# Fitting an antibody Fv to a bacterial DUF4279 protein

A glutamate in a loop of the target, a bacterial DUF4279 domain-containing protein, offers its negative charge to both chains of an antibody Fv. Every structure and outcome here is computed, with no laboratory measurement behind it.

Target sequence: MGTVSETSVGLRFFGDDLNPDEITIKLGCEATIGVQKGGTWLTAKGATKIARTGSWRRHTPRLSPGDLDRQIELLLSQMSDDLGIWNDLTSRFQADIFTGLFLKDQNEGISLSPLTLVAIGSRGLKLDLDIYSSERE

Starting Fv: VH: EVQLEESGPELVKPGASVKISCKASGYTFTSHSINWLRQKPGQGLEWIGWVRAGAANYNEKFKDKATLTADTSSSIVYMHLSSLTSDDNAVYFCTRKDLEQGLDYWGEGTLLTVSS VL: DILMTQTPLSLPVSLGDQASISCRSSQSLLVGDEELWLEWYLQKPGQSPTLLIYKGSNRFSGVPDRFSGSGSGTDFTLKISRVEAEDLGVYYCFQSLEYPYTFGAGTKLEVK

Computed backbone of the complex, before any changes:
Amino acid sequence: MGTVSETSVGLRFFGDDLNPDEITIKLGCEATIGVQKGGTWLTAKGATKIARTGSWRRHTPRLSPGDLDRQIELLLSQMSDDLGIWNDLTSRFQADIFTGLFLKDQNEGISLSPLTLVAIGSRGLKLDLDIYSSERE
Amino acid sequence: EVQLEESGPELVKPGASVKISCKASGYTFTSHSINWLRQKPGQGLEWIGWVRAGAANYNEKFKDKATLTADTSSSIVYMHLSSLTSDDNAVYFCTRKDLEQGLDYWGEGTLLTVSS
Amino acid sequence: DILMTQTPLSLPVSLGDQASISCRSSQSLLVGDEELWLEWYLQKPGQSPTLLIYKGSNRFSGVPDRFSGSGSGTDFTLKISRVEAEDLGVYYCFQSLEYPYTFGAGTKLEVK
């Protein structure tokens, strides 16, 4: 059983009352994408989308071979480590660590260290796993 | 019209400190970060960090050299550079970062000369 | 850190020629399925840089349509269909997806 061939990681906040600027200032980290409810953004194909809720999202580059511990540590190390700030935000907004797992072979695995699990849990973050089969890589 | 006005050229002695300013106008000051870049003579561009209302983020290379602050009431950002040497000779740009479009408006640059 | 490698470093042209400038990133700049977090800037002699292209292929306001950007996750190209005198200077690619933000070393577009 080999390590998952490629991984992506993001931090996401969602909420109808979410102001992306508050998240940026409190965490000390700019979003990749930040929009209020009813705001617009432009997709890569040039389509205009209207946000059904507010969001603040930050992504890491994809990594091959996959390493969620490294990507989650990199992501969180760029932000406040004040758990009071984190618990305020995660009690008010839906929040997760969003991961993409891109498999090359039929049977691949990945591990998360205790330190990573504590970092996610102590901040009140959900871990979301989005797993893609090897059929289209 | 968005404008970024940098303070004028600086000539300083080795070991001194300098504070460079960037006054922003034509937009809501707290809606965007101001980023600082360094360009040594004949060289490319290096990112130093950004500042936005109560927050800043730094390139680790510059953590001990630069301090970024903002005065929201006057719409001015400051970059404090410490312990200057000839390695700090450069033009320093402030530029506004739009989350979608990137570094969309630029100051004219501030030439810093550390005398030998 | 994401290394941005530009080629060529110097590009001599005749006015009216097509020009093509390459940028390669050490990591993918793809966000989601299709968003390329790559920008191009022009710095004319003695001036501040100005934004040309954002998100890989979108022209900034006021940029002529002779400029076009394209690319994939790690390989990006800026094309100028007919070079004019006002296009001369140094072109930089830039990423702001991961700290520290990084530029390529630049490509100098100059007359033969």

Numbering runs sequentially along each chain. Binder residues are marked VH or VL, and unmarked residues are the target's. The glutamate is Glu30. Each round is compared with the parent sequence, meaning the best design so far.

## Round 1: VH Trp50 and Ala56

Q: In CDR-H2, VH Trp50 lies against Gly28, Cys29 and Glu30, while VH Ala56 grazes Gly28. What happens with serine in place of VH Trp50 and tyrosine in place of VH Ala56?

A: Predicted affinity is far lower, and the binding pose becomes uncertain. Serine probably leaves the loop uncovered, though this pairing cannot separate the substitutions.

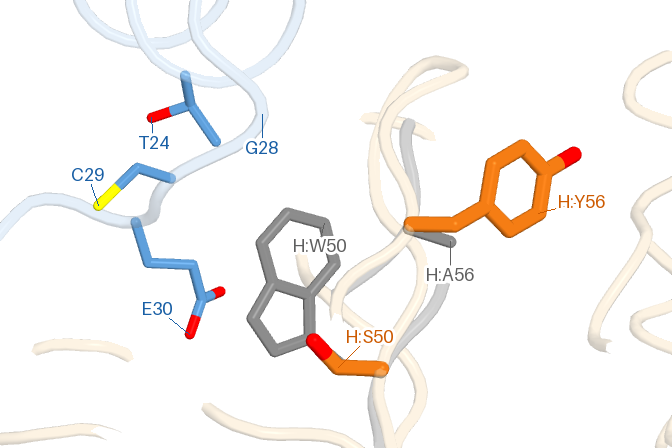
VH Ser50 and Tyr56 overlaid on the parent's pose near Thr24, Gly28, Cys29 and Glu30, with old side chains gray, new ones orange and target residues blue. Each close-up shows one of several predicted models, with close polar atoms joined by dashes; a bond that most other predictions lack is treated as absent in the text.

## Round 2: VH Trp50

Q: What about histidine in place of VH Trp50 alone, putting a different ring against Gly28, Cys29 and Glu30?

A: The result is far lower predicted affinity, with no reliable pose. A smaller, more polar ring apparently cannot replace tryptophan's broad face.

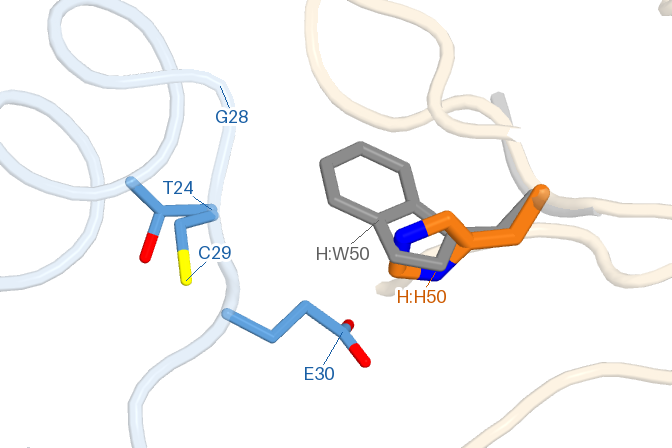
VH His50 overlaid on the parent's pose beside Thr24, Gly28, Cys29 and Glu30.

## Round 3: VL Glu34 and Glu98

Q: VL Glu34 packs and forms a salt bridge with Lys45, and VL Glu98 rests on Pro61 and Leu74. What follows from aspartate in place of VL Glu34 and glycine in place of VL Glu98?

A: Predicted affinity hardly moves. VL Asp34 only brushes Ala44 and Lys45, VL Gly98 just reaches Arg58, and VH Arg52 stops packing on Asp21. The original contacts seem dispensable, unless opposing effects cancel.

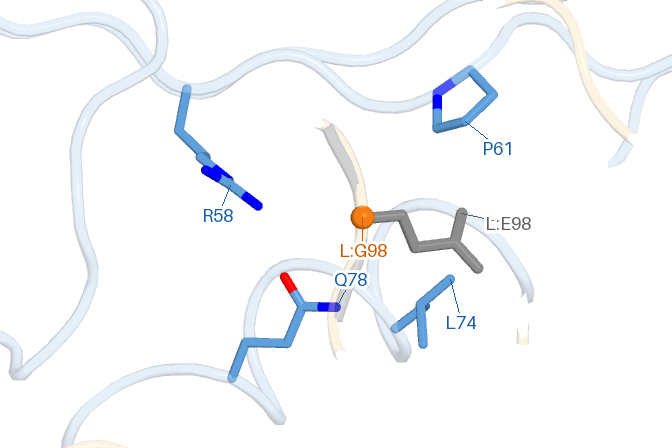
Glycine in place of VL Glu98, with Arg58, Pro61, Leu74 and Gln78.

## Round 4: VH Leu99

Q: VH Leu99, in CDR-H3, sits on Ala31. How does phenylalanine in place of VH Leu99 fare?

A: Predicted affinity is lower. The ring touches Ala31, Ile33 and Gly34, and VH Ala53 gains Ile25, while VL Glu34 loses Lys45. The extra bulk may shift the fit, so more contact need not help.

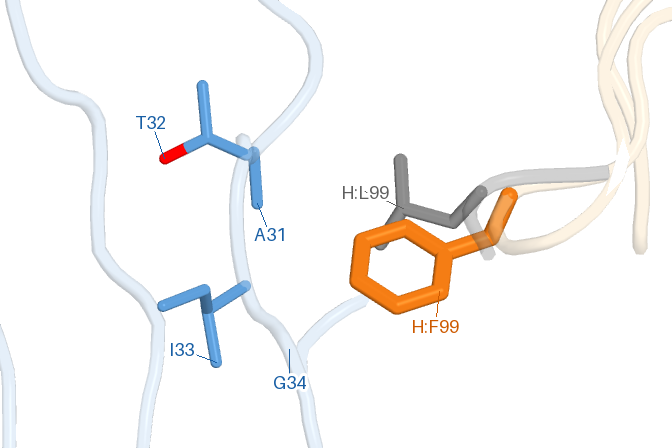
Phenylalanine in place of VH Leu99, with Ala31, Thr32, Ile33 and Gly34.

## Round 5: VH Ser33 and VL Glu35

Q: VH Ser33 hydrogen-bonds to Glu30, and VL Glu35 leans on Ala44. What comes of proline in place of VH Ser33 and threonine in place of VL Glu35?

A: Predicted affinity is about unchanged. Proline only skims Glu30, and threonine skims Thr43 and Ala44. The serine's bond may be expendable because Glu30 has other partners, VH Lys97 and VL Tyr101.

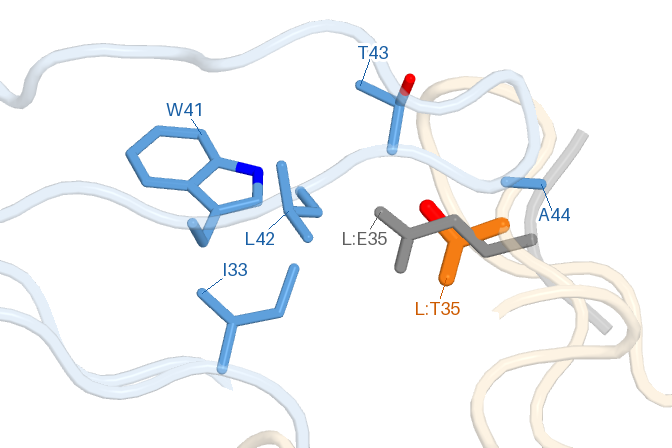
Threonine in place of VL Glu35, with Ile33, Trp41, Leu42, Thr43 and Ala44.

## Round 6: VH Arg52

Q: VH Arg52 packs against Asp21, on a target helix, and forms a salt bridge with it. What does glutamate in place of VH Arg52 do?

A: It leaves predicted affinity far lower. Two negative charges now sit close together, so repulsion likely replaces attraction. VL Glu34 also loses its hold on Lys45.

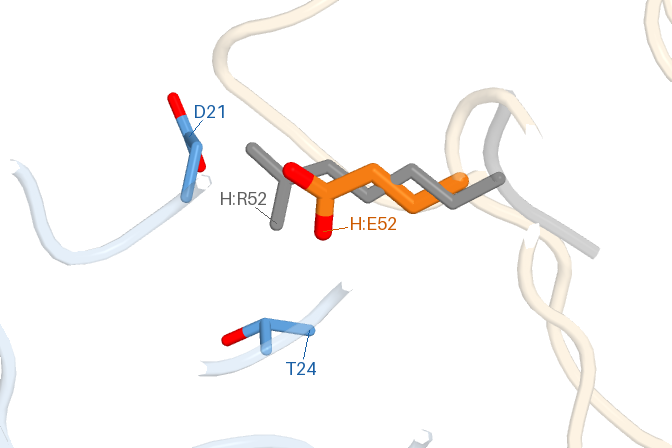
Glutamate in place of VH Arg52, with Asp21 and Thr24.

## Round 7: VH Glu100

Q: VH Glu100 makes only glancing contact with Leu42. What is the effect of glycine in place of VH Glu100?

A: There is little change in predicted affinity. Glycine makes no lasting contact, and VL packing on Pro61, Thr32 and Lys45 lapses. The glutamate probably contributes little in this parent sequence.

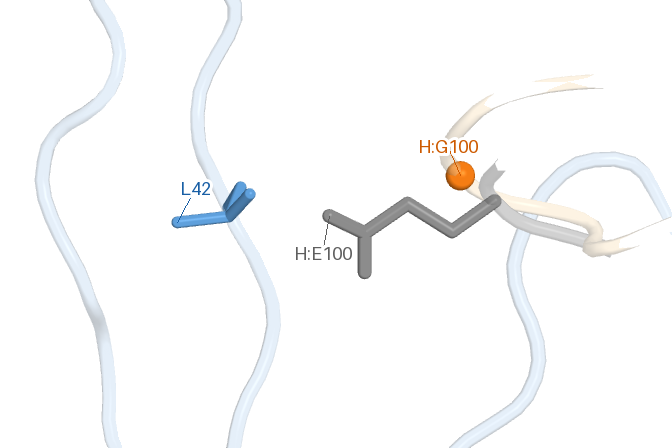
Glycine in place of VH Glu100, with Leu42.

## Round 8: VH Ala56

Q: VH Ala56 is just within reach of Gly28. What happens with phenylalanine in place of VH Ala56?

A: Predicted affinity comes out lower. The ring still only grazes Gly28, and VL Glu34 loses Lys45. Local contacts do not explain the drop, but the added bulk finds no new target surface.

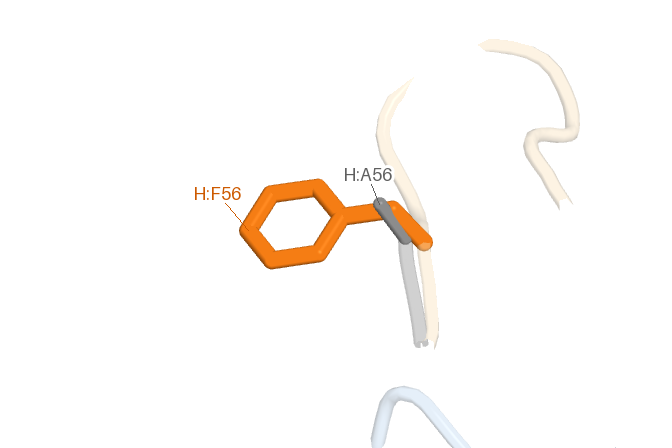
Phenylalanine in place of VH Ala56, with no target residue near enough to draw.

## Round 9: VH Trp50

Q: How does the loop of Gly28, Cys29 and Glu30 take to isoleucine in place of VH Trp50, its packing partner?

A: Predicted affinity is far lower, and the pose cannot be trusted. Alongside serine and histidine, this suggests that the loop needs a large, flat surface, which a branched hydrophobic side chain cannot supply.

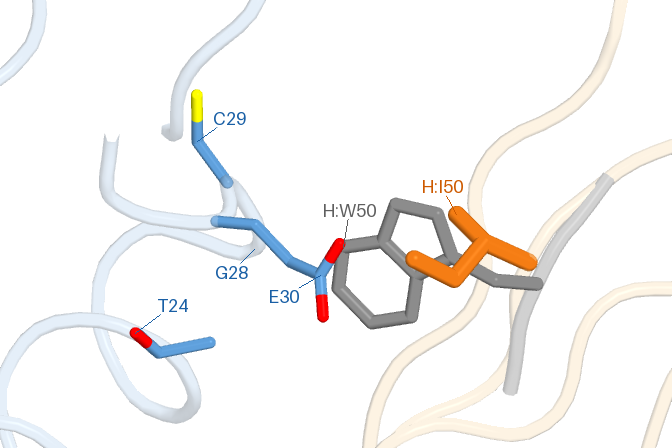
VH Ile50 overlaid on the parent's pose beside Thr24, Gly28, Cys29 and Glu30.

## Round 10: VL Tyr54 and Tyr99

Q: Framework residue VL Tyr54 brushes Leu42, while VL Tyr99 hydrogen-bonds to the Glu30 backbone and packs against Arg58 and Gln78. What follows from leucine in place of VL Tyr54 and alanine in place of VL Tyr99?

A: Together they give lower predicted affinity. Leucine has no steady contact, and alanine scarcely reaches Arg58 and Gln78. Losing the ring and hydroxyl of VL Tyr99 is a plausible cause, but neither substitution is tested alone.

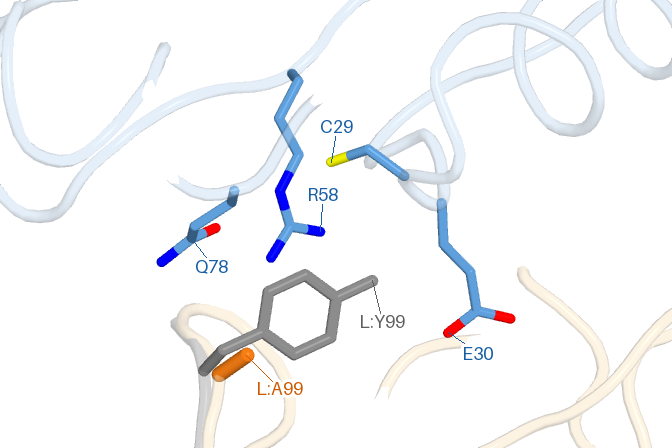
Alanine in place of VL Tyr99, with Cys29, Glu30, Arg58 and Gln78.

## Round 11: VL Ser96

Q: VL Ser96, in CDR-L3, has no steady contact with the target. What does asparagine in place of VL Ser96 do?

A: Predicted affinity is higher, and this variant becomes the parent sequence. Asparagine makes no steady contact either, so its effect is presumably indirect, perhaps through loop shape. VH Lys97 now packs on Glu30, and VL Glu34 trades packing on Lys45 for Thr43 and a backbone hydrogen bond with Ala44. VH Ser33 loses its bond to Glu30.

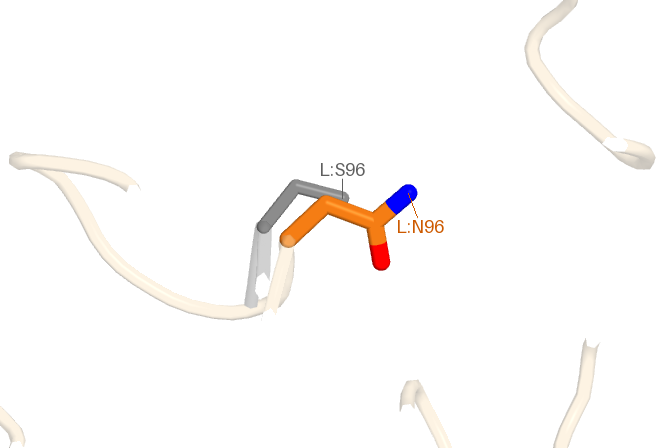
Asparagine in place of VL Ser96, with no target residue near enough to draw.

## Round 12: VL Leu97

Q: VL Leu97 packs against Pro61, and its backbone hydrogen-bonds to Arg58. How does isoleucine in place of VL Leu97 compare?

A: The isomer has lower predicted affinity. The backbone bond survives, but both this residue and VL Gln27 lose their packing on Pro61. Branching nearer the backbone probably fits the proline less well.

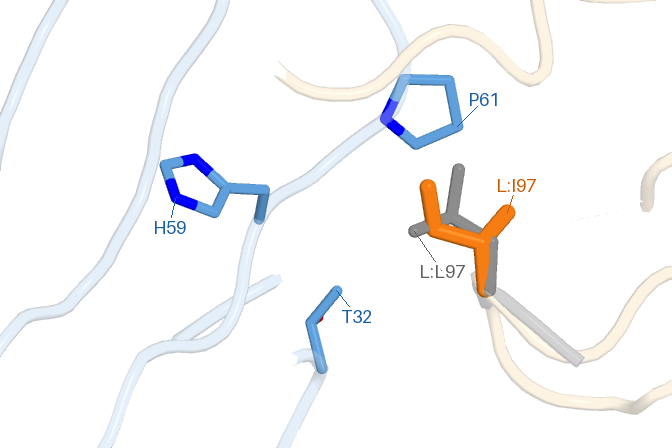
Isoleucine in place of VL Leu97, with Thr32, His59 and Pro61.

## Round 13: VL Trp37 and Glu98

Q: VL Trp37 covers Thr32, and VL Glu98 contacts Pro61 and Leu74. What comes of phenylalanine in place of VL Trp37 and glutamine in place of VL Glu98?

A: The pair gives higher predicted affinity, and both substitutions join the parent sequence. Phenylalanine keeps Thr32, glutamine keeps only Pro61, and VH Trp50 gains Thr24. A smaller ring may let the Fv settle, or a neutral amide may suit the nonpolar proline; neither can be credited alone.

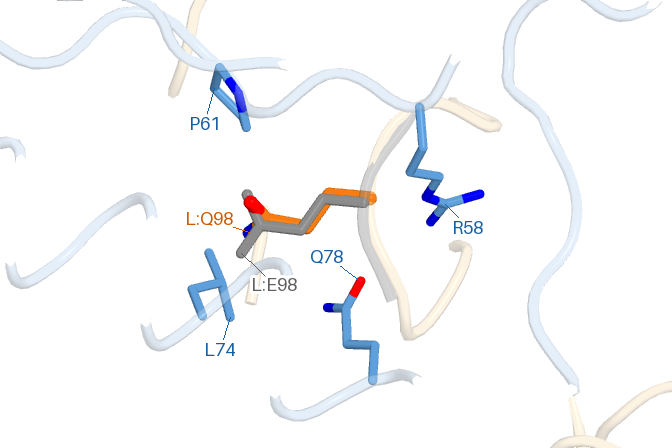
Glutamine in place of VL Glu98, with Arg58, Pro61, Leu74 and Gln78.

## Round 14: VH Lys97

Q: VH Lys97 packs against Glu30 and forms a salt bridge with it. What happens with proline in place of VH Lys97?

A: Predicted affinity is lower. Proline has no lasting target contact, and VH Leu99 slips off Glu30 and Ala31. New hydrogen bonds to Glu30 from VH Trp50 and VL Tyr99 apparently cannot offset the missing charge and a possibly distorted CDR-H3.

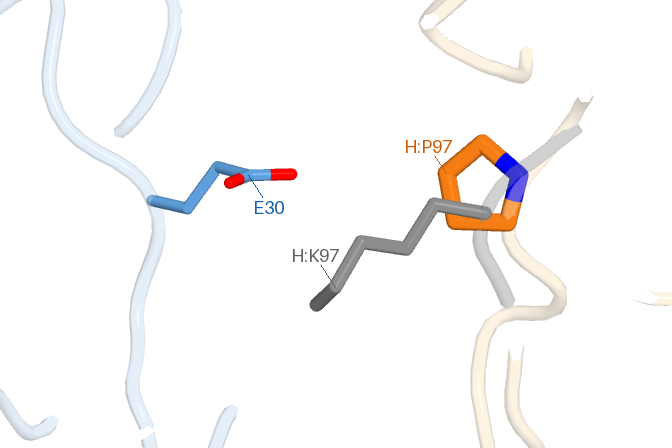
Proline in place of VH Lys97, with Glu30.

## Round 15: VL Phe37 and Leu97

Q: VL Phe37 rests on Thr32, while VL Leu97 touches Pro61 and bonds through its backbone to Arg58. What follows from tyrosine in place of VL Phe37 and asparagine in place of VL Leu97?

A: This combination has far lower predicted affinity. Tyrosine keeps its packing and adds a hydrogen bond to the Thr32 backbone. Asparagine keeps the Arg58 bond but loses Pro61, as isoleucine did. That loss likely matters, though the tyrosine may share responsibility.

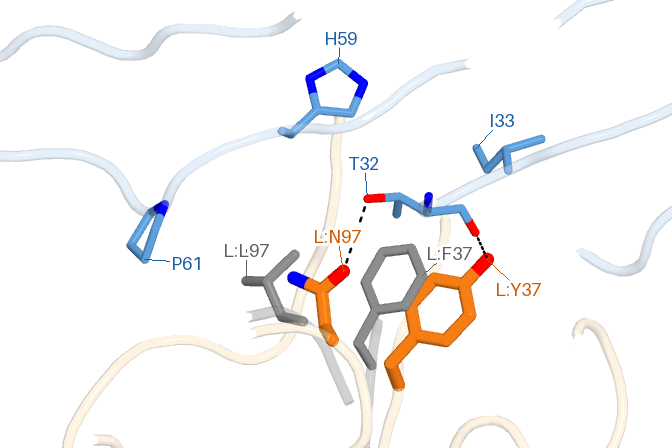
VL Tyr37 and Asn97 in place of phenylalanine and leucine, with Thr32, Ile33, His59 and Pro61.

## Round 16: VL Val31 and Glu34

Q: VL Val31 packs on His59. VL Glu34 touches Thr43, shares a backbone hydrogen bond with Ala44 and now forms a salt bridge with Lys49. What comes of asparagine in place of VL Val31 and methionine in place of VL Glu34?

A: Predicted affinity ends up lower. Asparagine adds a hydrogen bond to His59, but methionine only brushes Ala44 and Arg62. The lost glutamate contacts may outweigh that gain. Aspartate, which keeps the charge, was tolerated in an earlier parent sequence, although both tests involve a second substitution.

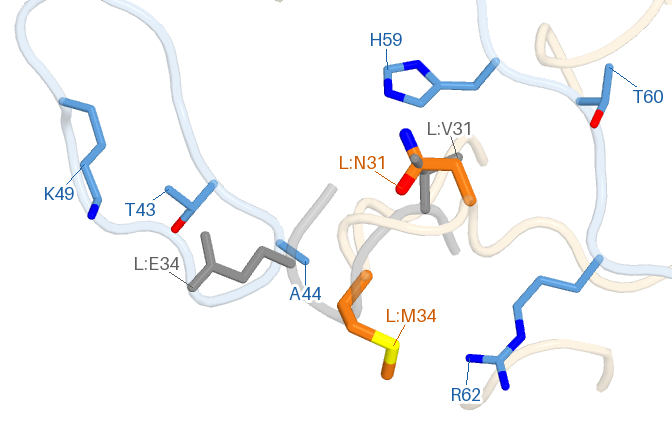
VL Asn31 and Met34 in place of valine and glutamate, with Thr43, Ala44, Lys49, His59, Thr60 and Arg62.

## The resulting design

The best design is the one from round 13, carrying VL Asn96, Phe37 and Gln98. Its predicted affinity is far higher than that of the starting Fv, and its interface is modelled with confidence.

Final Fv: VH: EVQLEESGPELVKPGASVKISCKASGYTFTSHSINWLRQKPGQGLEWIGWVRAGAANYNEKFKDKATLTADTSSSIVYMHLSSLTSDDNAVYFCTRKDLEQGLDYWGEGTLLTVSS VL: DILMTQTPLSLPVSLGDQASISCRSSQSLLVGDEELFLEWYLQKPGQSPTLLIYKGSNRFSGVPDRFSGSGSGTDFTLKISRVEAEDLGVYYCFQNLQYPYTFGAGTKLEVK

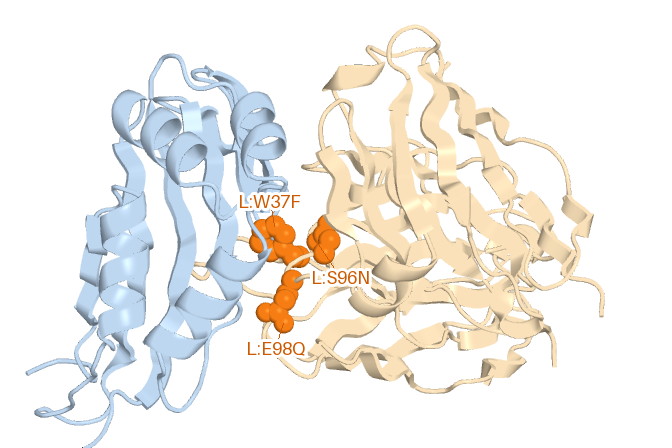
The whole final complex, with the target pale blue, the binder pale orange and side chains that differ from the start as orange spheres.

## What this target wants

The predictions favor tryptophan at VH 50, covering Gly28, Cys29 and Glu30, and positive charges facing the target's acids: VH Arg52 at Asp21 and VH Lys97 at Glu30. VL Tyr101 also hydrogen-bonds to Glu30, but goes untested.

They favor leucine at VL 97 against Pro61 and, by an indirect effect, asparagine at VL 96. Evidence from paired substitutions supports VL Phe37 with VL Gln98, tyrosine at VL 99 and an acidic residue at VL 34. VH 33, VH 100 and VL 35 appear tolerant, at least in the starting Fv.

The predictions argue against a smaller side chain at VH 50, negative charge opposite Asp21, proline at VH 97, and bulky rings at VH 56 or VH 99.